# Side-chain chemistry of a minibinder against the ATP synthase epsilon subunit

The site considered here, on the epsilon subunit of the Metamycoplasma F0F1 ATP synthase, posed a problem of mixed chemistry. Its strands and loops set isoleucines and a proline among small polar and acidic residues, so a binder had to cover nonpolar surface while accommodating the polar groups around it.

Target sequence: MAKLFNITINTPDGLYLDEDIQIATFKTSQGYKGIMANATEFTAAIIPSKLILKYGDNTEKIYYVGTGIIHFKDNYMSIIINEISLTPLQKIKFEENEEAKKYSIIEQFSIKRNLIK

Starting design, a 68-residue helical minibinder: DLIALITAIVIKAAAKGVPIEPFKDEFSNLSPEEKELKKKEGRERYKELYGEDLSPYDDLLESLFEDQ

Predicted structure:
Amino acid sequence: MAKLFNITINTPDGLYLDEDIQIATFKTSQGYKGIMANATEFTAAIIPSKLILKYGDNTEKIYYVGTGIIHFKDNYMSIIINEISLTPLQKIKFEENEEAKKYSIIEQFSIKRNLIK
Amino acid sequence: DLIALITAIVIKAAAKGVPIEPFKDEFSNLSPEEKELKKKEGRERYKELYGEDLSPYDDLLESLFEDQ
Repeated sequence: MAKLFNITINTPDGLYLDEDIQIATFKTSQGYKGIMANATEFTAAIIPSKLILKYGDNTEKIYYVGTGIIHFKDNYMSIIINEISLTPLQKIKFEENEEAKKYSIIEQFSIKRNLIK
Repeated sequence: DLIALITAIVIKAAAKGVPIEPFKDEFSNLSPEEKELKKKEGRERYKELYGEDLSPYDDLLESLFEDQ
């Protein structure tokens, strides 16, 4: 019933994951995007965030990703990222502090991109 | 910047055989001057990240930035 597309994730160490999924949710400089089957072609930068994969049985997996690039065309998503883990990246605990909000300005810049050159 | 960082990451993956063809459109619309700048910055980021010179992969770097 759910339409699926292929996702392939590579790191500098080679192939990490090659699966068929229903929805990929990831963060770009423009904010979070959710991609389903039959979306139109695009290429985008992916920035440190959660990558949420929803499978055909509606289960979800959450990956913690670094920086990279994503391309989607003809129901094939190709990703290269510098790191990916099932556990939170080492900076997660610091993000809770209000002081850390000024150094995690990438999210705020993604919202106000045309105000920042 | 983000493009320079991504360049380094992509070249490191390409050195291991990961295809780069899907991503070339993102780089091909830069002016010649911007391409040279991003290649230079990409080399700097590559050395920062991986502790080695990018020069063995110069053909891959040029291929990533070539016009479509």

All structures and binding outcomes below were computed, not measured. Each variant was made by editing the working design, the best binder up to that point, and was compared with it.

## 1. L30M

With L30M, the binder was predicted to bind more tightly, and this variant became the working design. Neither leucine nor methionine at this loop position held a steady contact with the target, so the contacts did not explain the gain.

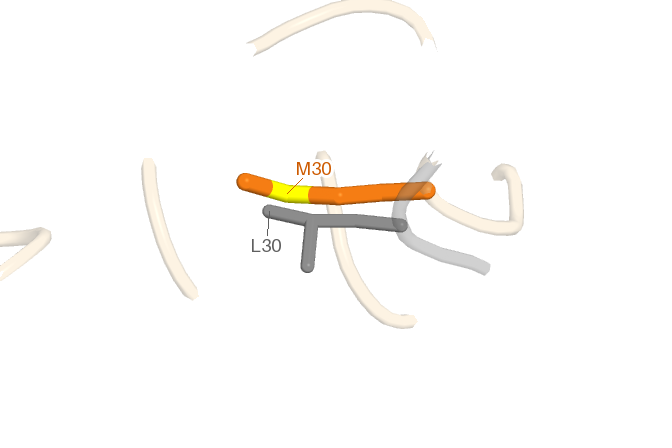
L30M, with no target residue near enough to draw; close-ups show old side chains in gray, new ones in orange and target residues in blue. Throughout, dashed lines are the polar contacts of just the one model drawn; some don't hold up in repeat predictions, and the text doesn't count them.

## 2. L5V, V10K, A13Q and V18T

Together, L5V, V10K, A13Q and V18T were predicted to make binding far weaker. The binder's Leu5 had rested on target Thr67, while its Val10, Ala13 and Val18 had gathered around target Ile80. The variant could not be placed reliably, perhaps because polar groups now surrounded that isoleucine.

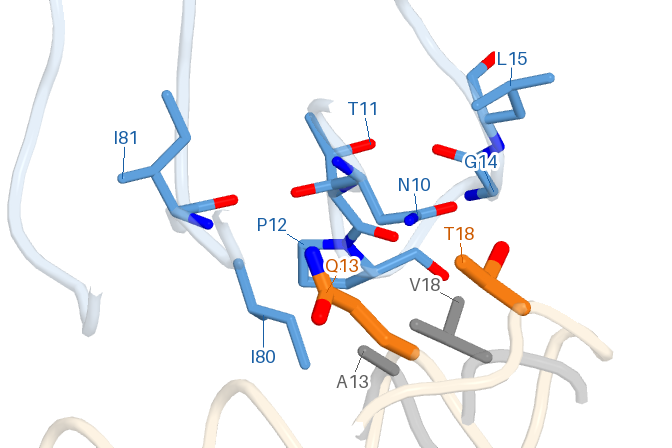
V18T and A13Q laid onto the earlier pose, near target Asn10, Pro12 and Ile80.

## 3. K12E

The K12E variant was predicted to bind much more weakly, and it had no dependable pose. The binder's Lys12, in helix 1, had lain against target Pro12. Glutamate offers less hydrocarbon to a proline ring, and its negative charge may have been repelled by the target's neighbouring Asp13.

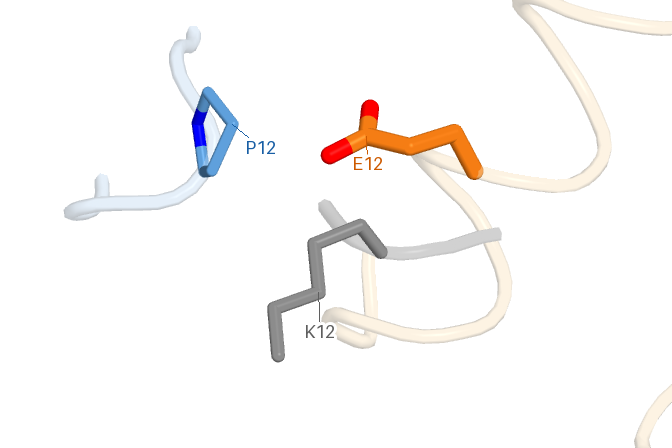
K12E beside target Pro12.

## 4. I9L, K12M, V18T and F23I

Combining I9L, K12M, V18T and F23I gave a variant predicted to bind far more weakly, in a different pose. In helix 2, the binder's Phe23 had covered target Ile69, Ile70, His71, Ser78 and Ile80; the smaller isoleucine reached only Thr43 and Ile69. Binder Thr18 left target Asn10 and Ile80 for His71, Met12 left Pro12, and Leu9 added Ile81. Losing the broad aromatic ring was one plausible cause.

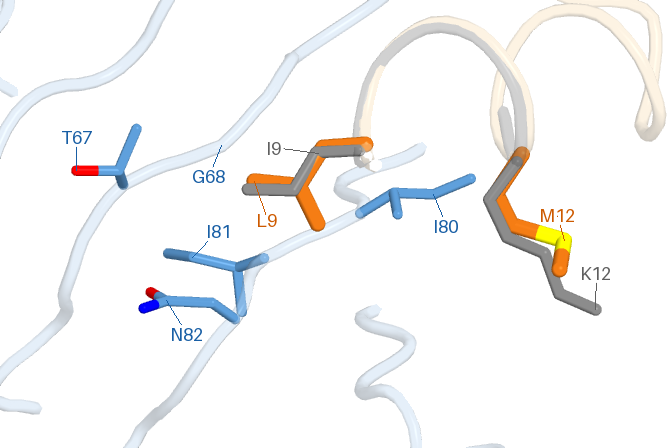
I9L and K12M near target Thr67, Ile80 and Asn82, with the old binder laid onto the new pose.

## 5. L5H, I9T, A13G and F23Y

A variant carrying L5H, I9T, A13G and F23Y was predicted to bind much more weakly. The binder's His5 formed a hydrogen bond to target Asn82, but Thr9 lost target Thr67, Gly13 only grazed Ile80, and Tyr23 lost Ile70. Binder Phe27 also left target Ile69. The hydrogen bond apparently could not offset the thinner nonpolar cover.

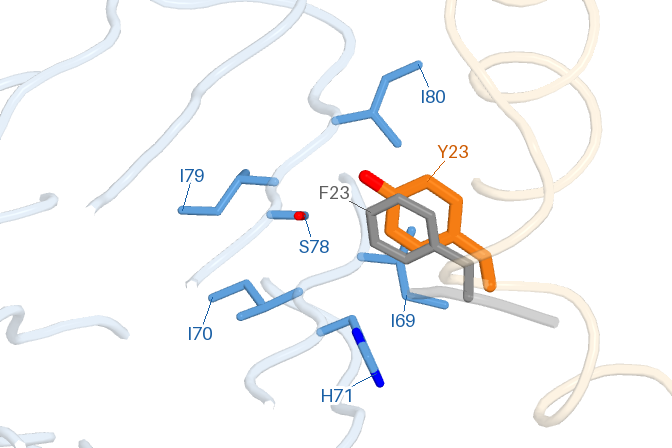
F23Y among target Ile69, Ile70, His71, Ser78 and Ile80.

## 6. V10I, E26A and E66A

V10I, E26A and E66A yielded a binder predicted to bind more tightly, and all three were carried forward. The larger Ile10 in helix 1 settled against target Ile69, which valine had only brushed. Binder Ala26 kept target Thr43 and added Phe109, although Phe27 lost Ile69. Position 66 made no lasting contact in either form. Fuller packing and less negative charge may both have helped, but the edits were not separated.

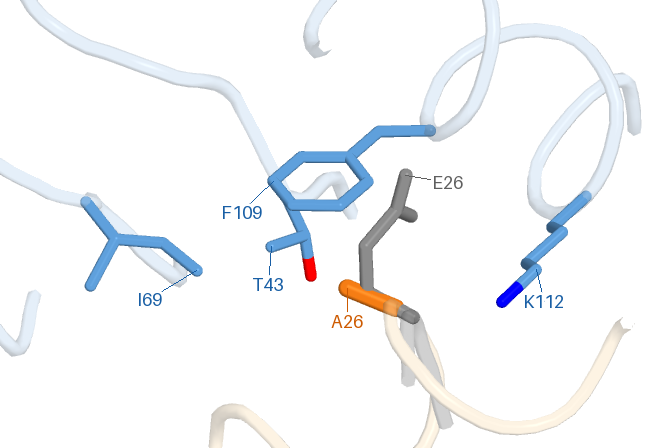
E26A near target Thr43, Ile69 and Phe109, with the old binder laid onto the new pose.

## 7. L49M

L49M left predicted binding essentially unchanged and was not retained. In the binder's helix 3, leucine had made no persistent target contact, and methionine merely skimmed target Asn82. Binder Ala26 lost target Phe109 without an evident cost.

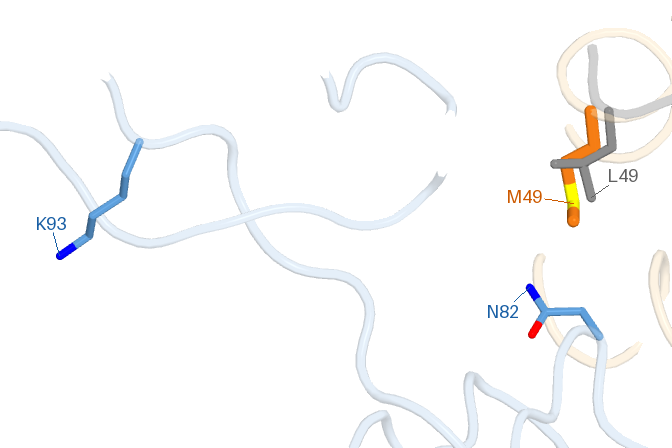
L49M near target Asn82 and Lys93.

## 8. L5N, A13N, A26I and S28D

With L5N, A13N, A26I and S28D, the design was predicted to bind far more weakly and took a different pose. The binder's Asn13 exchanged packing against target Ile80 for hydrogen bonds to Asn10 and the backbone of Thr11 and Gly14. Binder Asn5 lost target Thr67, Ile26 moved from Thr43 and Phe109 to Ile69 and His71, and Asp28 made no steady contact. Burying an amide costs it its bonds to water, so the new hydrogen bonds may have gained little.

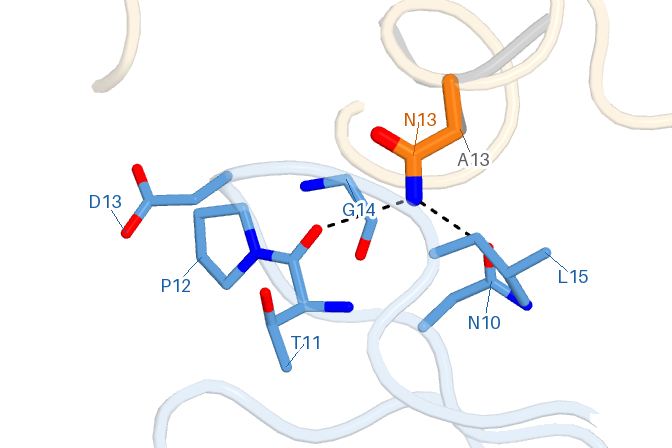
A13N beside target Asn10, Thr11 and Gly14, with the old binder laid onto the new pose.

## 9. L5T, S28G, N29S and Y46F

The variant with L5T, S28G, N29S and Y46F was predicted to bind more tightly and became the working design. The binder's Thr5 only brushed target Thr67, showing that leucine was dispensable there. Positions 28 and 29 in helix 2, and 46 in helix 3, had no steady target contacts before or after. Binder Phe27 regained target Ile69 while Ala13 loosened from Ile80, suggesting a subtle reseating that could not be assigned to any one edit.

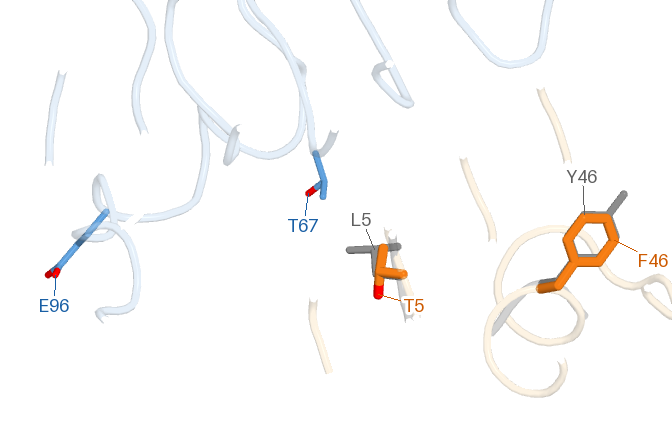
L5T and Y46F, with target Thr67 and Glu96.

## 10. F27D

F27D alone gave a binder predicted to bind far more weakly, with no trustworthy pose. A small charged side chain replaced the helix 2 ring that had leaned on target Ile69. Since variant 6 had improved while losing that contact, the damage probably went further: aspartate may have been costly to bury or may have disturbed the binder's fold.

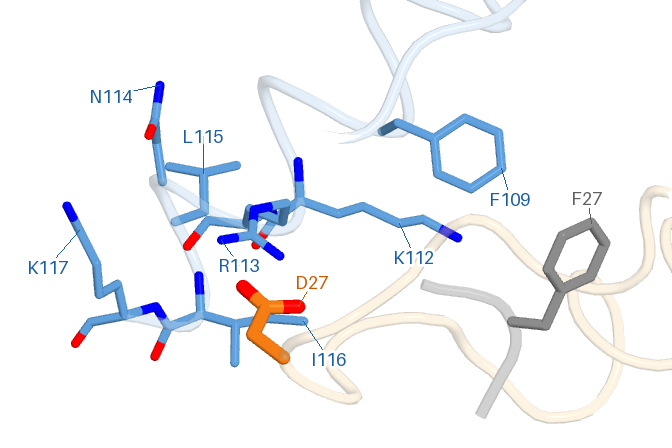
F27D laid onto the earlier pose, near target Phe109 and Lys112 through Lys117.

## 11. I6T, I10V, K16Y and D25N

After I6T, I10V, K16Y and D25N, the binder was predicted to bind much more weakly. Its Ile6 had spanned target Ala45, Gly68 and Ile69, whereas threonine kept only Gly68, and binder Val10 traded Ile69 for Ile80. Reduced cover of Ile69 may have outweighed several apparent gains: binder Tyr16 lay against target Pro12 and Asp13, Asn25 removed a like charge near target Glu41, and Leu2, Thr5 and Ala13 made firmer contacts.

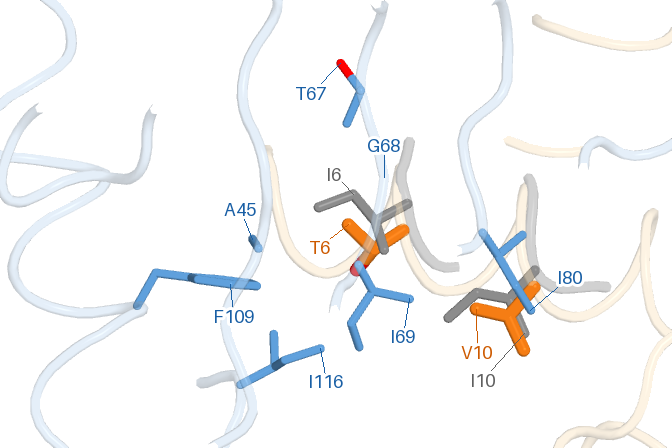
I6T and I10V near target Ala45, Gly68, Ile69 and Ile80.

## 12. L2K, F23Y, D25N and E34D

L2K, F23Y, D25N and E34D produced a shifted complex in which the variant was predicted to bind far more weakly. The binder's Tyr23 hydrogen-bonded to the backbone of target Ser78 but again lost Ile70, and Phe27 left Ile69. Accommodating the hydroxyl may have displaced the ring. Binder Lys2 remained peripheral, while Asn25 and Asp34 had no steady target partners.

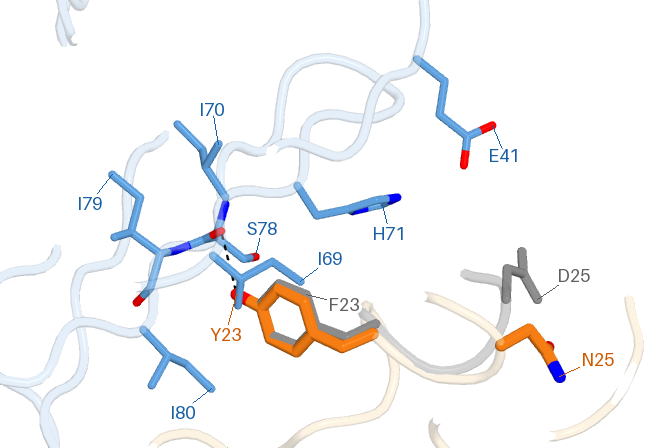
F23Y and D25N, with target Glu41, Ile70, His71 and Ser78.

## 13. I3L, I9G, A13P and S29E

The design bearing I3L, I9G, A13P and S29E was predicted to bind much more weakly, and its placement was unreliable. Glycine removed the binder side chain that had bridged target Pro12, Thr67 and Asn82. Both glycine and proline tend to destabilize helices, so helix 1 itself may have suffered. Binder positions 3 and 29 had offered no steady contacts to lose.

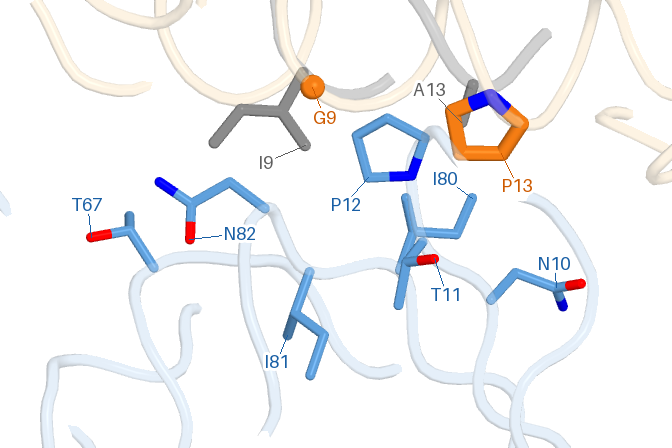
I9G and A13P near target Pro12, Thr67, Ile80 and Asn82.

## 14. I6F, I9L, P19R and A26Y

Introducing I6F, I9L, P19R and A26Y gave a binder predicted to bind far more weakly. As the pose shifted, its Phe6 lost target Ile69 and reached Tyr103 and Ile106, Leu9 exchanged Thr67 for Ile80 and Ile81, and Tyr26 left Thr43 for Phe109. Binder Arg19 held no contact, while Phe23 lost target Ile70 and Phe27 lost Ile69. The added bulk may have levered the binder off these strands.

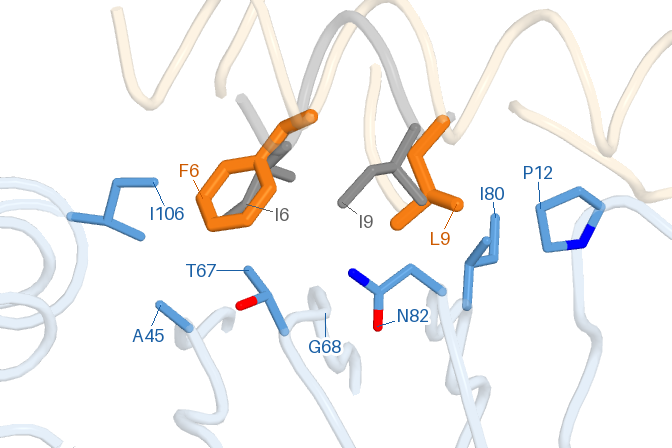
I6F and I9L near target Ala45, Thr67, Ile80 and Ile106.

## 15. V18K, F23Y and S29K

With V18K, F23Y and S29K, the variant was predicted to bind much more weakly. The binder's loop residue Val18 had nestled against target Asn10, Gly14 and Ile80. Lysine instead hydrogen-bonded to target Ser78, as did binder Tyr23, which lost Ile70 and His71. Binder Lys29 only grazed target Asn114. In the shifted pose, binder Ile6 lost target Ala45 and Ile9 lost Thr67 and Asn82. Polar bonds again seemed a poor exchange for close packing.

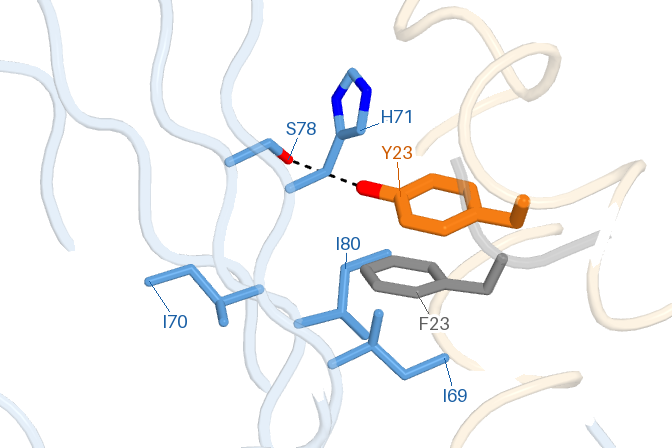
F23Y among target Ile69, His71, Ser78 and Ile80.

## 16. I6L, V18I and M30L

The I6L, V18I and M30L variant was predicted to bind far more weakly. The pose shifted, and the binder's Leu6 lay against target Thr67 and Gly68, losing Ala45 and Ile69. Binder Ile18 lost target Gly14, Phe27 lost Ile69, and Leu30, which reversed the first edit, stayed peripheral. Because all three side chains remained nonpolar, shape probably mattered as well as hydrophobicity.

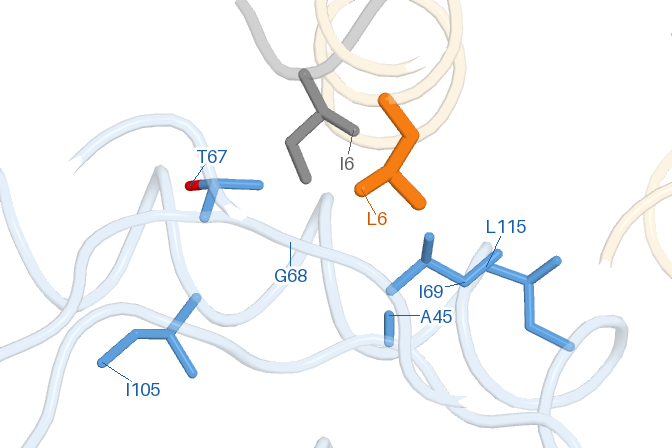
I6L near target Ala45, Thr67, Gly68 and Ile69.

## The final design and the demands of the site

Variant 9 was the best overall, carrying L5T, V10I, E26A, S28G, N29S, L30M, Y46F and E66A. It was predicted to bind far more tightly than the starting design, through a confidently modelled interface.

Final sequence: DLIATITAIIIKAAAKGVPIEPFKDAFGSMSPEEKELKKKEGRERFKELYGEDLSPYDDLLESLFADQ

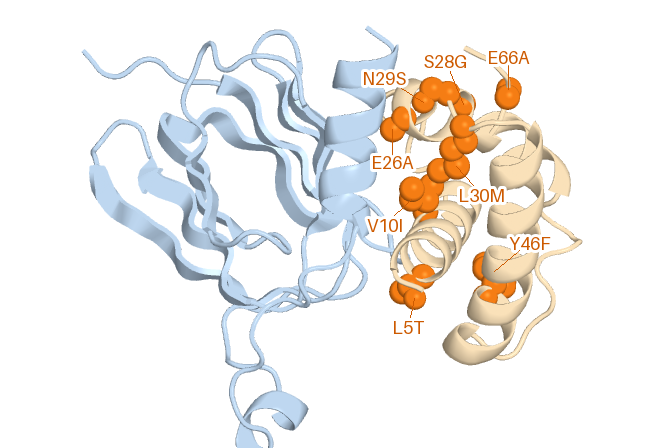
The final complex, with the target in pale blue, the binder in pale orange and side chains that differ from the start as orange spheres.

The predictions favored closely fitted nonpolar cover over the target's Ile69 and Ile80. In the binder's helix 1, this meant isoleucine at 6 against target Ala45, Gly68 and Ile69, at 9 against Pro12, Thr67 and Asn82, and at 10 against Ile69, with lysine at 12 along Pro12. A compact valine suited loop position 18. In helix 2, Pro22 met target His71 and Ser78, Phe23 spread from Ile69 to Ile80, a small Ala26 rested on Thr43, and Phe27 leaned on Ile69. Methionine was preferred at 30, for no reason evident in the contacts.

The clearest things to avoid were acidic residues at binder positions 12 and 27, each tested alone. Evidence from combined edits also disfavored tyrosine at 23, replacement of Ile6, Ile9, Ala13 or Val18, and bulk at 26. Binder Asp25 remained close to the like charge of target Glu41, and its removal was never tested alone. Throughout, variants that gained hydrogen bonds while giving up nonpolar fit were predicted to bind more weakly.